# Substitutions in a nanobody against a putative cell wall hydrolase

The target is a putative cell wall hydrolase from a viral metagenome.

Target sequence: MLQPGTILADELDDISVAKTIAGEAIGEGYVGMYAVACVIQNRMIKSSMSKRPILRPVEVTRVGFYGKDNKVALRGYLKAKKALLKLVYTLNRLELKDITGGATHFENVEAYGRPRWSKNMIITCKIGRHTFFKIRERS

Starting nanobody, numbered sequentially rather than by an antibody scheme: QVQLQESGGGLVQAGGSLRLSCAASGSTGYIRFMGWYRQAPGKQREFVAISLRLRTEYAGSVKGRFTISRDNAKNTVYLQMNSLEPEDTAVYYCNVGTRSAQYWGQGTQVTVSA

The two are predicted to dock like this:
């Protein structure tokens, strides 16, 4: 049973995740933001196959995502608030239908070059200006 | 609080089959995943299979031989283990993830004799 303060904390976490998605991909439209949400979901799913699952999307966005506290993130969130919060609701349930081919990482390669962490990863797709990557699976 | 009840382990000859069950009860809320790990003597606990809402995943070593399924109405996950080999001998643990926590069963022994 949730405590009263827990309900407010959940709402703030959802807004933080929504702002992060907007900060990463508002310029790529809804499909781009949906793809970023799929990456968050794929990381949570991958963690569920380990002994220390990530249970909340905000735990994913806390590391390696840069957009949640900047002006782009805030403006993007305010512009697309209803859609983003619905997306985060579906993400919290792990019910997004993945469009990224299982990606756990992405980057705007044209703007920033191919990152060192991607050297041994598989490119799964490109959506908007983002290139999506997954870790090679052992056969 | 969530309680997990595992069943279905035992002794079986190589090539045989077993079906494990794990029922989650108590204040479960929304269950995001149910799955199985195993631990052989002297080895680390390893992933076997997981059932999420929209998909399942398997460790490579059991793919094609084991099938996970889930009855959401009963909050129960099953592991059908076919073509068992001695290297499948282990304690099998149920693992359940809710929105707020994960839970582990006490384990059920599976022993596969040559």

None of these binders has been made or tested, so every structure and binding effect is a prediction.

## 1. Leu54→Asp

Q: My colleague thinks Leu54→Asp, in the binder's CDR2, weakens binding. Do you agree?

A: Yes, predicted binding is far weaker. Leu54 rests against target Glu95, whereas the aspartate design cannot be placed reliably on the target. A negative charge beside that glutamate is a plausible cause. The starting design remains the reference, the best so far.

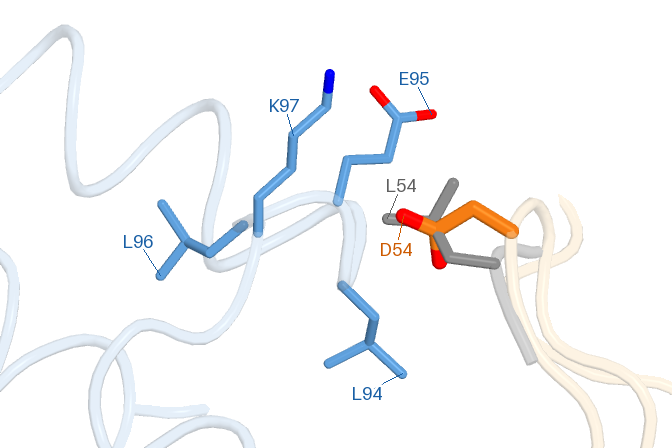
Leu54→Asp, with the old side chain in gray, the new one in orange, and target Leu94, Glu95, Leu96 and Lys97 in blue. Only one of the repeated predictions is pictured each time, with dashes for its possible hydrogen bonds; a bond that most other predictions lack is treated as absent in the text.

## 2. Ile50→Pro

Q: How does Ile50→Pro in CDR2 alter recognition of the target?

A: Predicted recognition is about the same. Ile50 touches target Ser48 and Met49, while proline reaches only Ser48. Small changes elsewhere, including a new contact between binder Leu52 and target Leu94, may compensate. The reference keeps isoleucine.

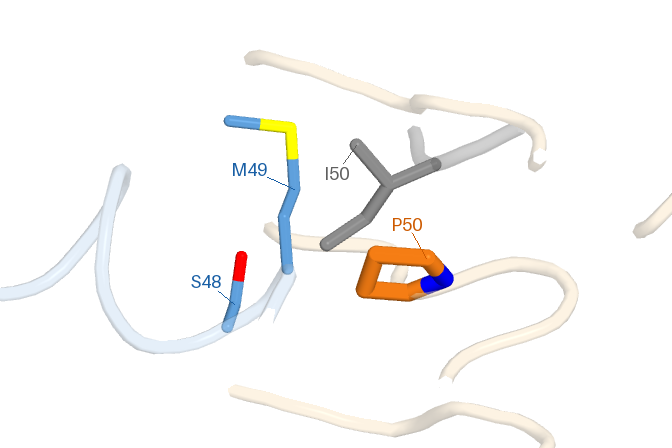
Ile50→Pro beside target Ser48 and Met49.

## 3. Glu57→Pro

Q: Is Glu57→Pro in CDR2 harmful or helpful?

A: Harmful, according to the prediction. Both residues lie against target Met49, and binder Arg55 even gains a hydrogen bond to target Asn42, so the contacts do not explain the decline. Proline may strain the backbone here. Glu57 stays.

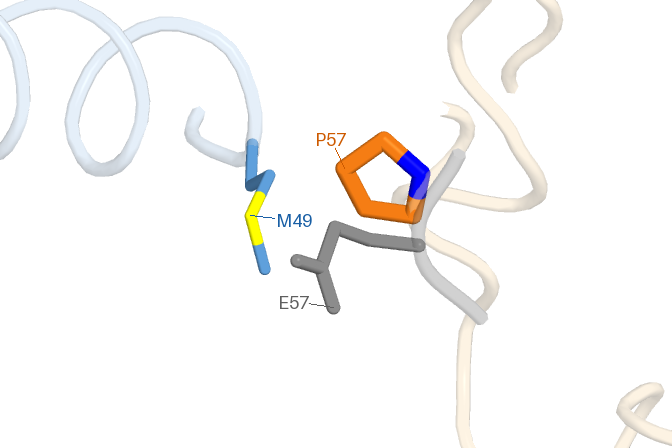
Glu57→Pro beside target Met49.

## 4. Ile50→His

Q: Does Ile50→His in CDR2 make the binder less effective?

A: Yes, it is predicted to be less effective, and Ile50 stays. Histidine adds hydrogen bonding to target Ser48, including its backbone, but gives up target Met49. Proline loses that same contact at no clear cost, so histidine's bulk or polarity is the likelier problem.

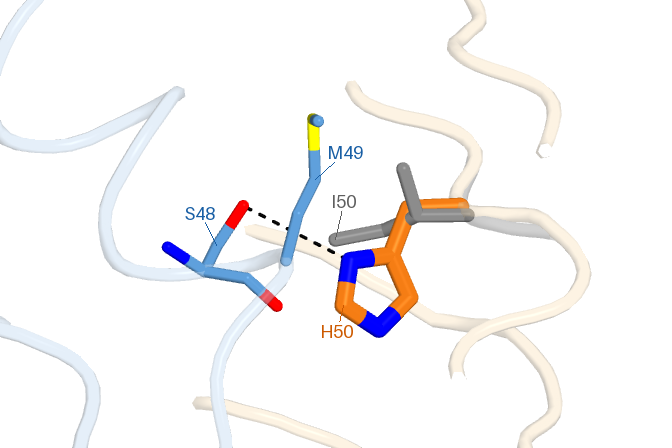
Ile50→His with target Ser48 and Met49.

## 5. Tyr30→Lys

Q: Is my colleague right that Tyr30→Lys in CDR1 binds more poorly than the reference?

A: Yes, modelled binding is poorer. Tyr30 lies against target Arg93 and hydrogen-bonds to its backbone and to target Glu95. Lysine makes no lasting contact, which suggests that a flexible positive chain cannot replace a ring holding a hydroxyl in place. Tyr30 is retained.

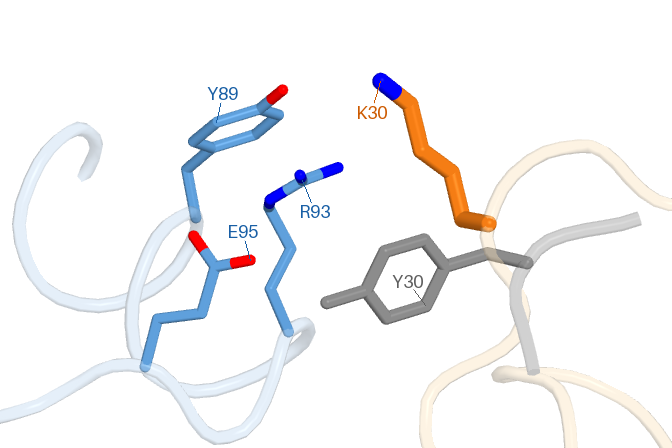
Tyr30→Lys with target Tyr89, Arg93 and Glu95.

## 6. Arg53→Lys

Q: What does Arg53→Lys in CDR2 do to recognition?

A: Computed recognition is essentially unchanged. Lysine keeps arginine's contact with target Glu95 and forms a salt bridge there, but it also sits near the positive target Arg93. Attraction and repulsion may roughly cancel. The reference stays as it is.

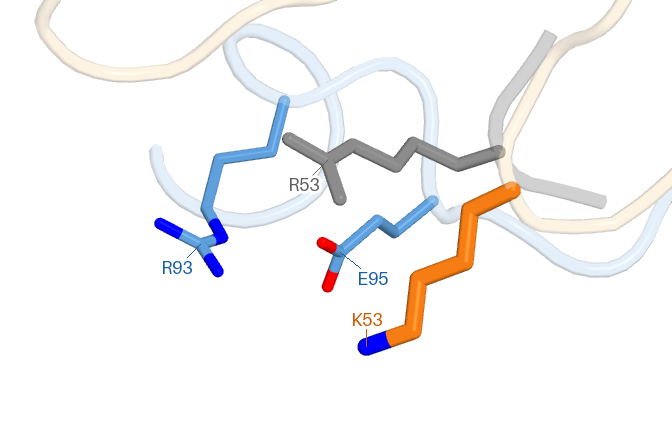
Arg53→Lys with target Arg93 and Glu95.

## 7. Thr98→Pro

Q: Does Thr98→Pro in CDR3 help or harm?

A: Neither, by prediction. Thr98 only grazes target Leu55, and proline has no persistent partner. The binder shifts, so that its Phe33 trades target Pro53 for Ile54 and its Arg32 loses a hydrogen bond to the target's Leu55 backbone, while its Arg55 gains one to target Asn42. Such exchanges seem to balance, and Thr98 stays.

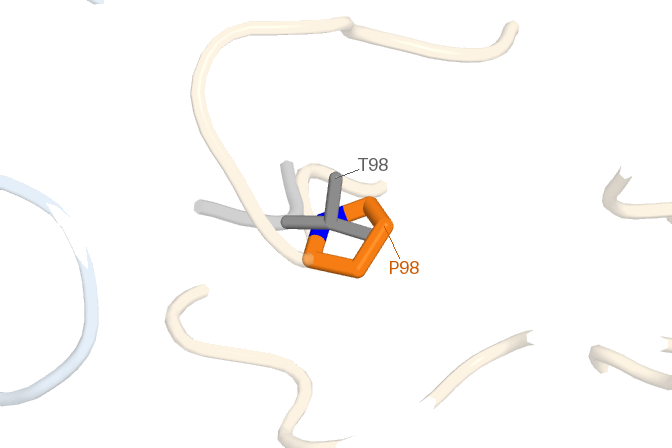
Thr98→Pro, with the old binder laid onto the new pose and no target residue near enough to draw.

## 8. Gln102→Glu

Q: Does Gln102→Glu in CDR3 leave the binder less effective?

A: Yes, weaker binding is expected. Gln102 hydrogen-bonds to the backbone of target Lys51 and touches target Pro53. Glutamate touches target Pro53 and Leu55 but loses the bond, probably because a carboxylate lacks the amide's hydrogen donor. Binder Phe33 also parts from target Pro53. Gln102 is kept.

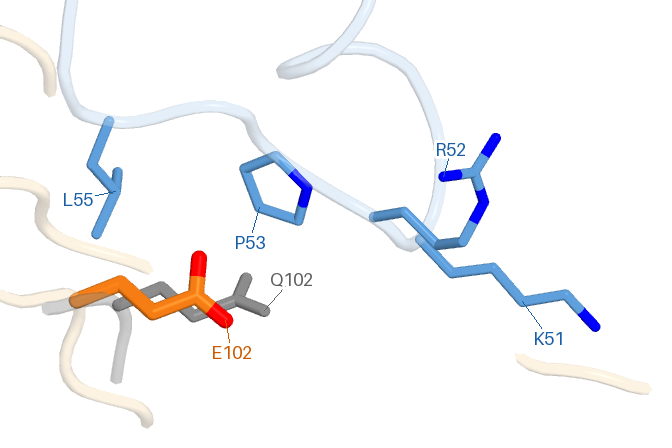
Gln102→Glu with target Lys51, Arg52, Pro53 and Leu55.

## 9. Ala101→Gly

Q: My colleague expects Ala101→Gly in CDR3 to weaken binding. What is your opinion?

A: It is predicted to bind more strongly. Alanine and glycine both merely brush target Leu55, so the contacts offer no explanation. Glycine's backbone freedom may let the loop settle more comfortably. This design becomes the reference.

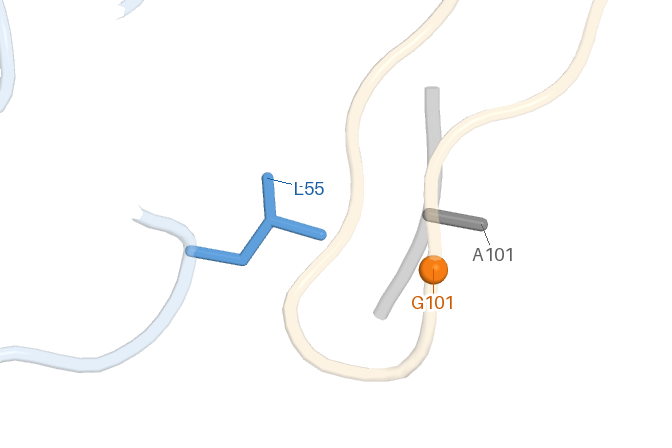
Ala101→Gly near target Leu55.

## 10. Phe33→Pro

Q: How does Phe33→Pro in CDR1 change recognition?

A: Predicted recognition worsens greatly. The phenyl ring spans target Ser48, Pro53 and Leu55, while proline meets target Leu55 and Leu94. Nearby hydrogen bonds also disappear, from binder Tyr30 to target Glu95 and from binder Arg32 to target Asn92 and the Leu55 backbone. Proline may distort the loop as well as removing the aromatic surface. Phe33 stays.

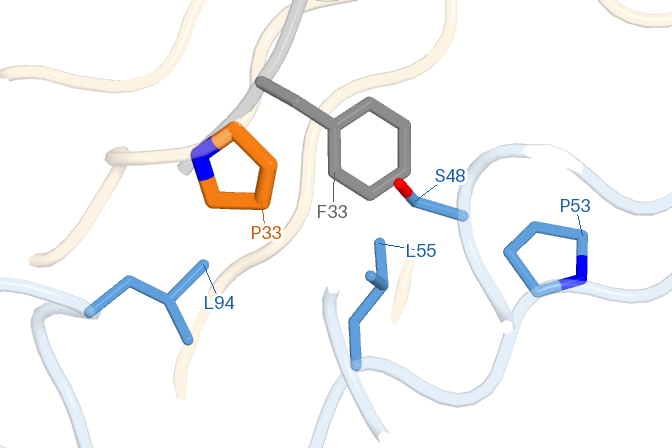
Phe33→Pro with target Ser48, Pro53, Leu55 and Leu94.

## 11. Phe33→Tyr

Q: Is Phe33→Tyr, at the same CDR1 position, harmful or helpful?

A: Harmful, as modelled. Tyrosine touches target Ile54 in place of Ser48, Pro53 and Leu55. Binder Ile50 also loses target Ser48 and Met49, and binder Arg53 no longer leans on target Glu95. The site seems unable to take an extra hydroxyl without rearranging, and the reference keeps phenylalanine.

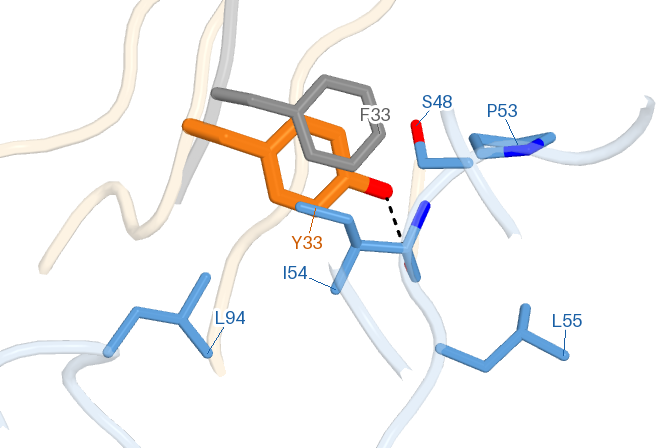
Phe33→Tyr with target Ser48, Pro53, Ile54, Leu55 and Leu94.

## 12. Leu54→Asn

Q: Does Leu54→Asn in CDR2 render the binder less effective?

A: Yes, far less effective in the prediction. Asparagine replaces leucine's packing against target Glu95 with a hydrogen bond to its backbone, while binder Ile50 and Arg53 lose their packing against target Met49 and Glu95, respectively. Since neutral asparagine and charged aspartate both fare badly, lost hydrophobic surface is a better shared explanation than charge alone. Leu54 stays.

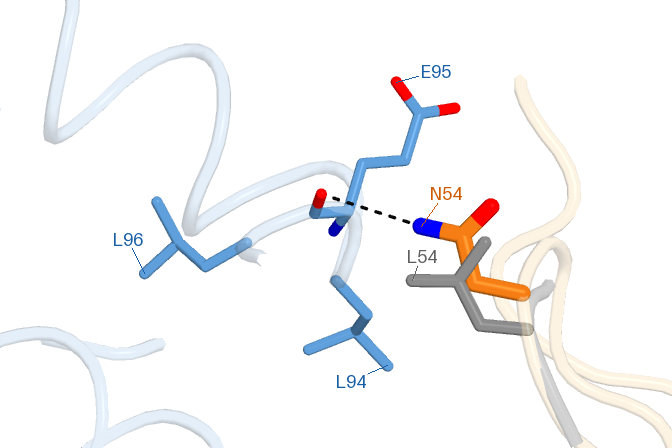
Leu54→Asn with target Leu94, Glu95 and Leu96.

## 13. Arg53→Ala

Q: Is it true, as my colleague thinks, that Arg53→Ala in CDR2 binds more poorly than the reference?

A: No, predicted binding is stronger. In the current reference, Arg53 lies against target Glu95 and forms a salt bridge with it, whereas alanine only skims target Arg93, Leu94 and Glu95. Binder Tyr30 regains a hydrogen bond to the target's Arg93 backbone that this reference lacks. A long positive side chain near target Arg93, whether arginine or lysine, may cost more than its salt bridge returns. Ala53 joins Gly101 in the new reference.

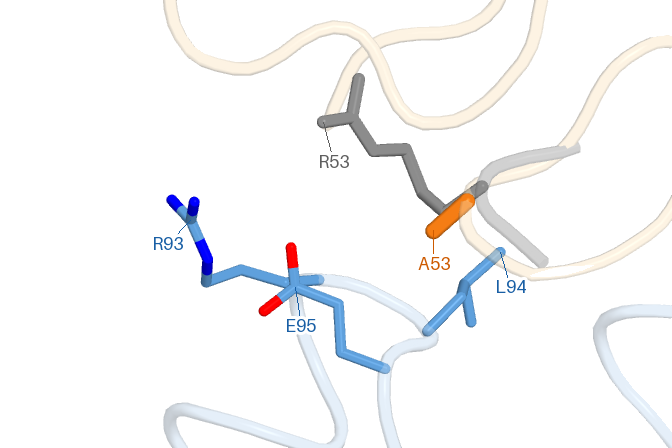
Arg53→Ala with target Arg93, Leu94 and Glu95.

## 14. Gly97→Asp

Q: How does Gly97→Asp in CDR3 affect recognition?

A: Modelled recognition is much worse. Gly97 scarcely meets target Leu55, while aspartate presses against target Ile54 and the binder shifts. Despite some new contacts, binder Arg32 loses hydrogen bonds to target Asn92 and the Leu55 backbone, and binder Phe33 leaves target Pro53. There may be no room for a charged side chain beside these hydrophobic residues. Gly97 is retained.

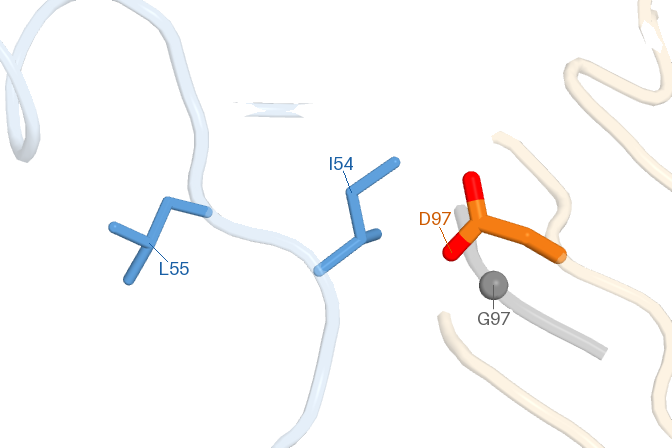
Gly97→Asp with target Ile54 and Leu55.

## 15. Arg32→Gln

Q: Is Arg32→Gln in CDR1 a help or a hindrance?

A: A help, according to the prediction. Like arginine, glutamine hydrogen-bonds to the backbones of target Leu55 and Asn92 and rests against target Leu94, although a further bond to Asn92 is lost. The contacts alone do not explain the gain, but a shorter, neutral side chain may be easier to bury. Gln32 is carried into the reference.

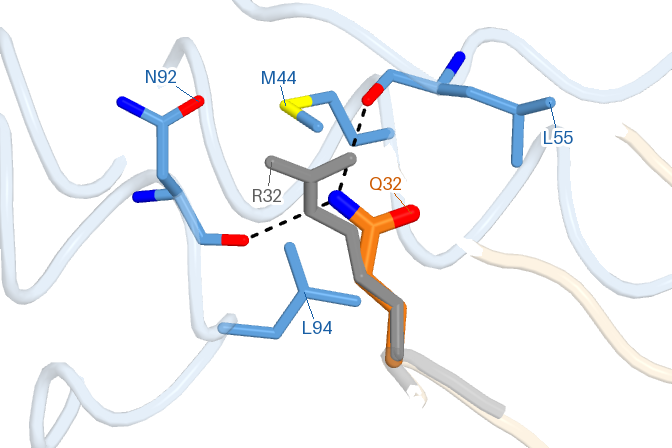
Arg32→Gln with target Met44, Leu55, Asn92 and Leu94.

## 16. Leu52→Pro

Q: Does Leu52→Pro in CDR2 make the binder less effective?

A: Yes, computed binding is weaker. Proline keeps leucine's contact with target Ile45 and adds target Leu94. Among other rearrangements, however, binder Tyr37 loses its hold on target Lys51 and the Met49 backbone, and binder Ile50 parts from target Met49. These losses may outweigh the gains. Leu52 stays.

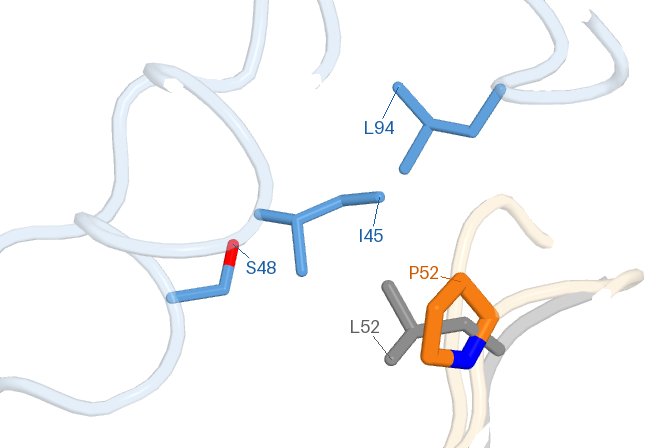
Leu52→Pro with target Ile45, Ser48 and Leu94.

## What this target wants from a binder

The best design combines Arg32→Gln, Arg53→Ala and Ala101→Gly. It is predicted to bind far better than the starting nanobody, with a confidently modelled interface.

Final sequence: QVQLQESGGGLVQAGGSLRLSCAASGSTGYIQFMGWYRQAPGKQREFVAISLALRTEYAGSVKGRFTISRDNAKNTVYLQMNSLEPEDTAVYYCNVGTRSGQYWGQGTQVTVSA

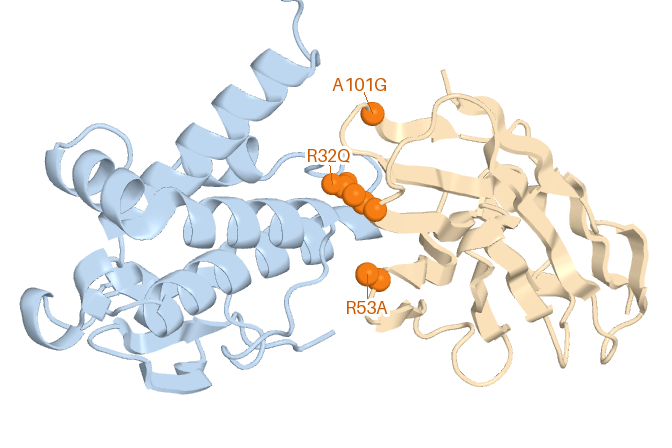
The final complex, with the target in pale blue, the binder in pale orange and the side chains that differ from the start as orange spheres.

The predictions favor nonpolar side chains at the main packing sites: binder Phe33 against target Ser48, Pro53 and Leu55, binder Ile50 against target Ser48 and Met49, binder Leu52 against target Ile45, and binder Leu54 against target Glu95 and Lys97. The binder's Phe47 and Glu57 also cover target Met49, and its Arg55 meets target Ile45.

They also favor neutral groups that hydrogen-bond to the target's backbone. The binder's Tyr30 reaches target Arg93, its Gln32 target Leu55 and Asn92, its framework Tyr37 target Met49 and Ser50, and its Gln102 target Lys51. In the final model, binder Arg99 forms salt bridges with target Asp10 and Asp14 despite lying near target Arg56, though no design tests its contribution.

Where contact is slight, the predictions prefer small residues at binder positions 53, 97 and 101. They disfavor small polar replacements for the binder's Leu54, histidine at 50, tyrosine at 33, added charge at 30, 97 or 102, and proline at 33, 52 or 57. Preserving the existing packing and backbone hydrogen bonds appears to matter more than adding a new polar contact.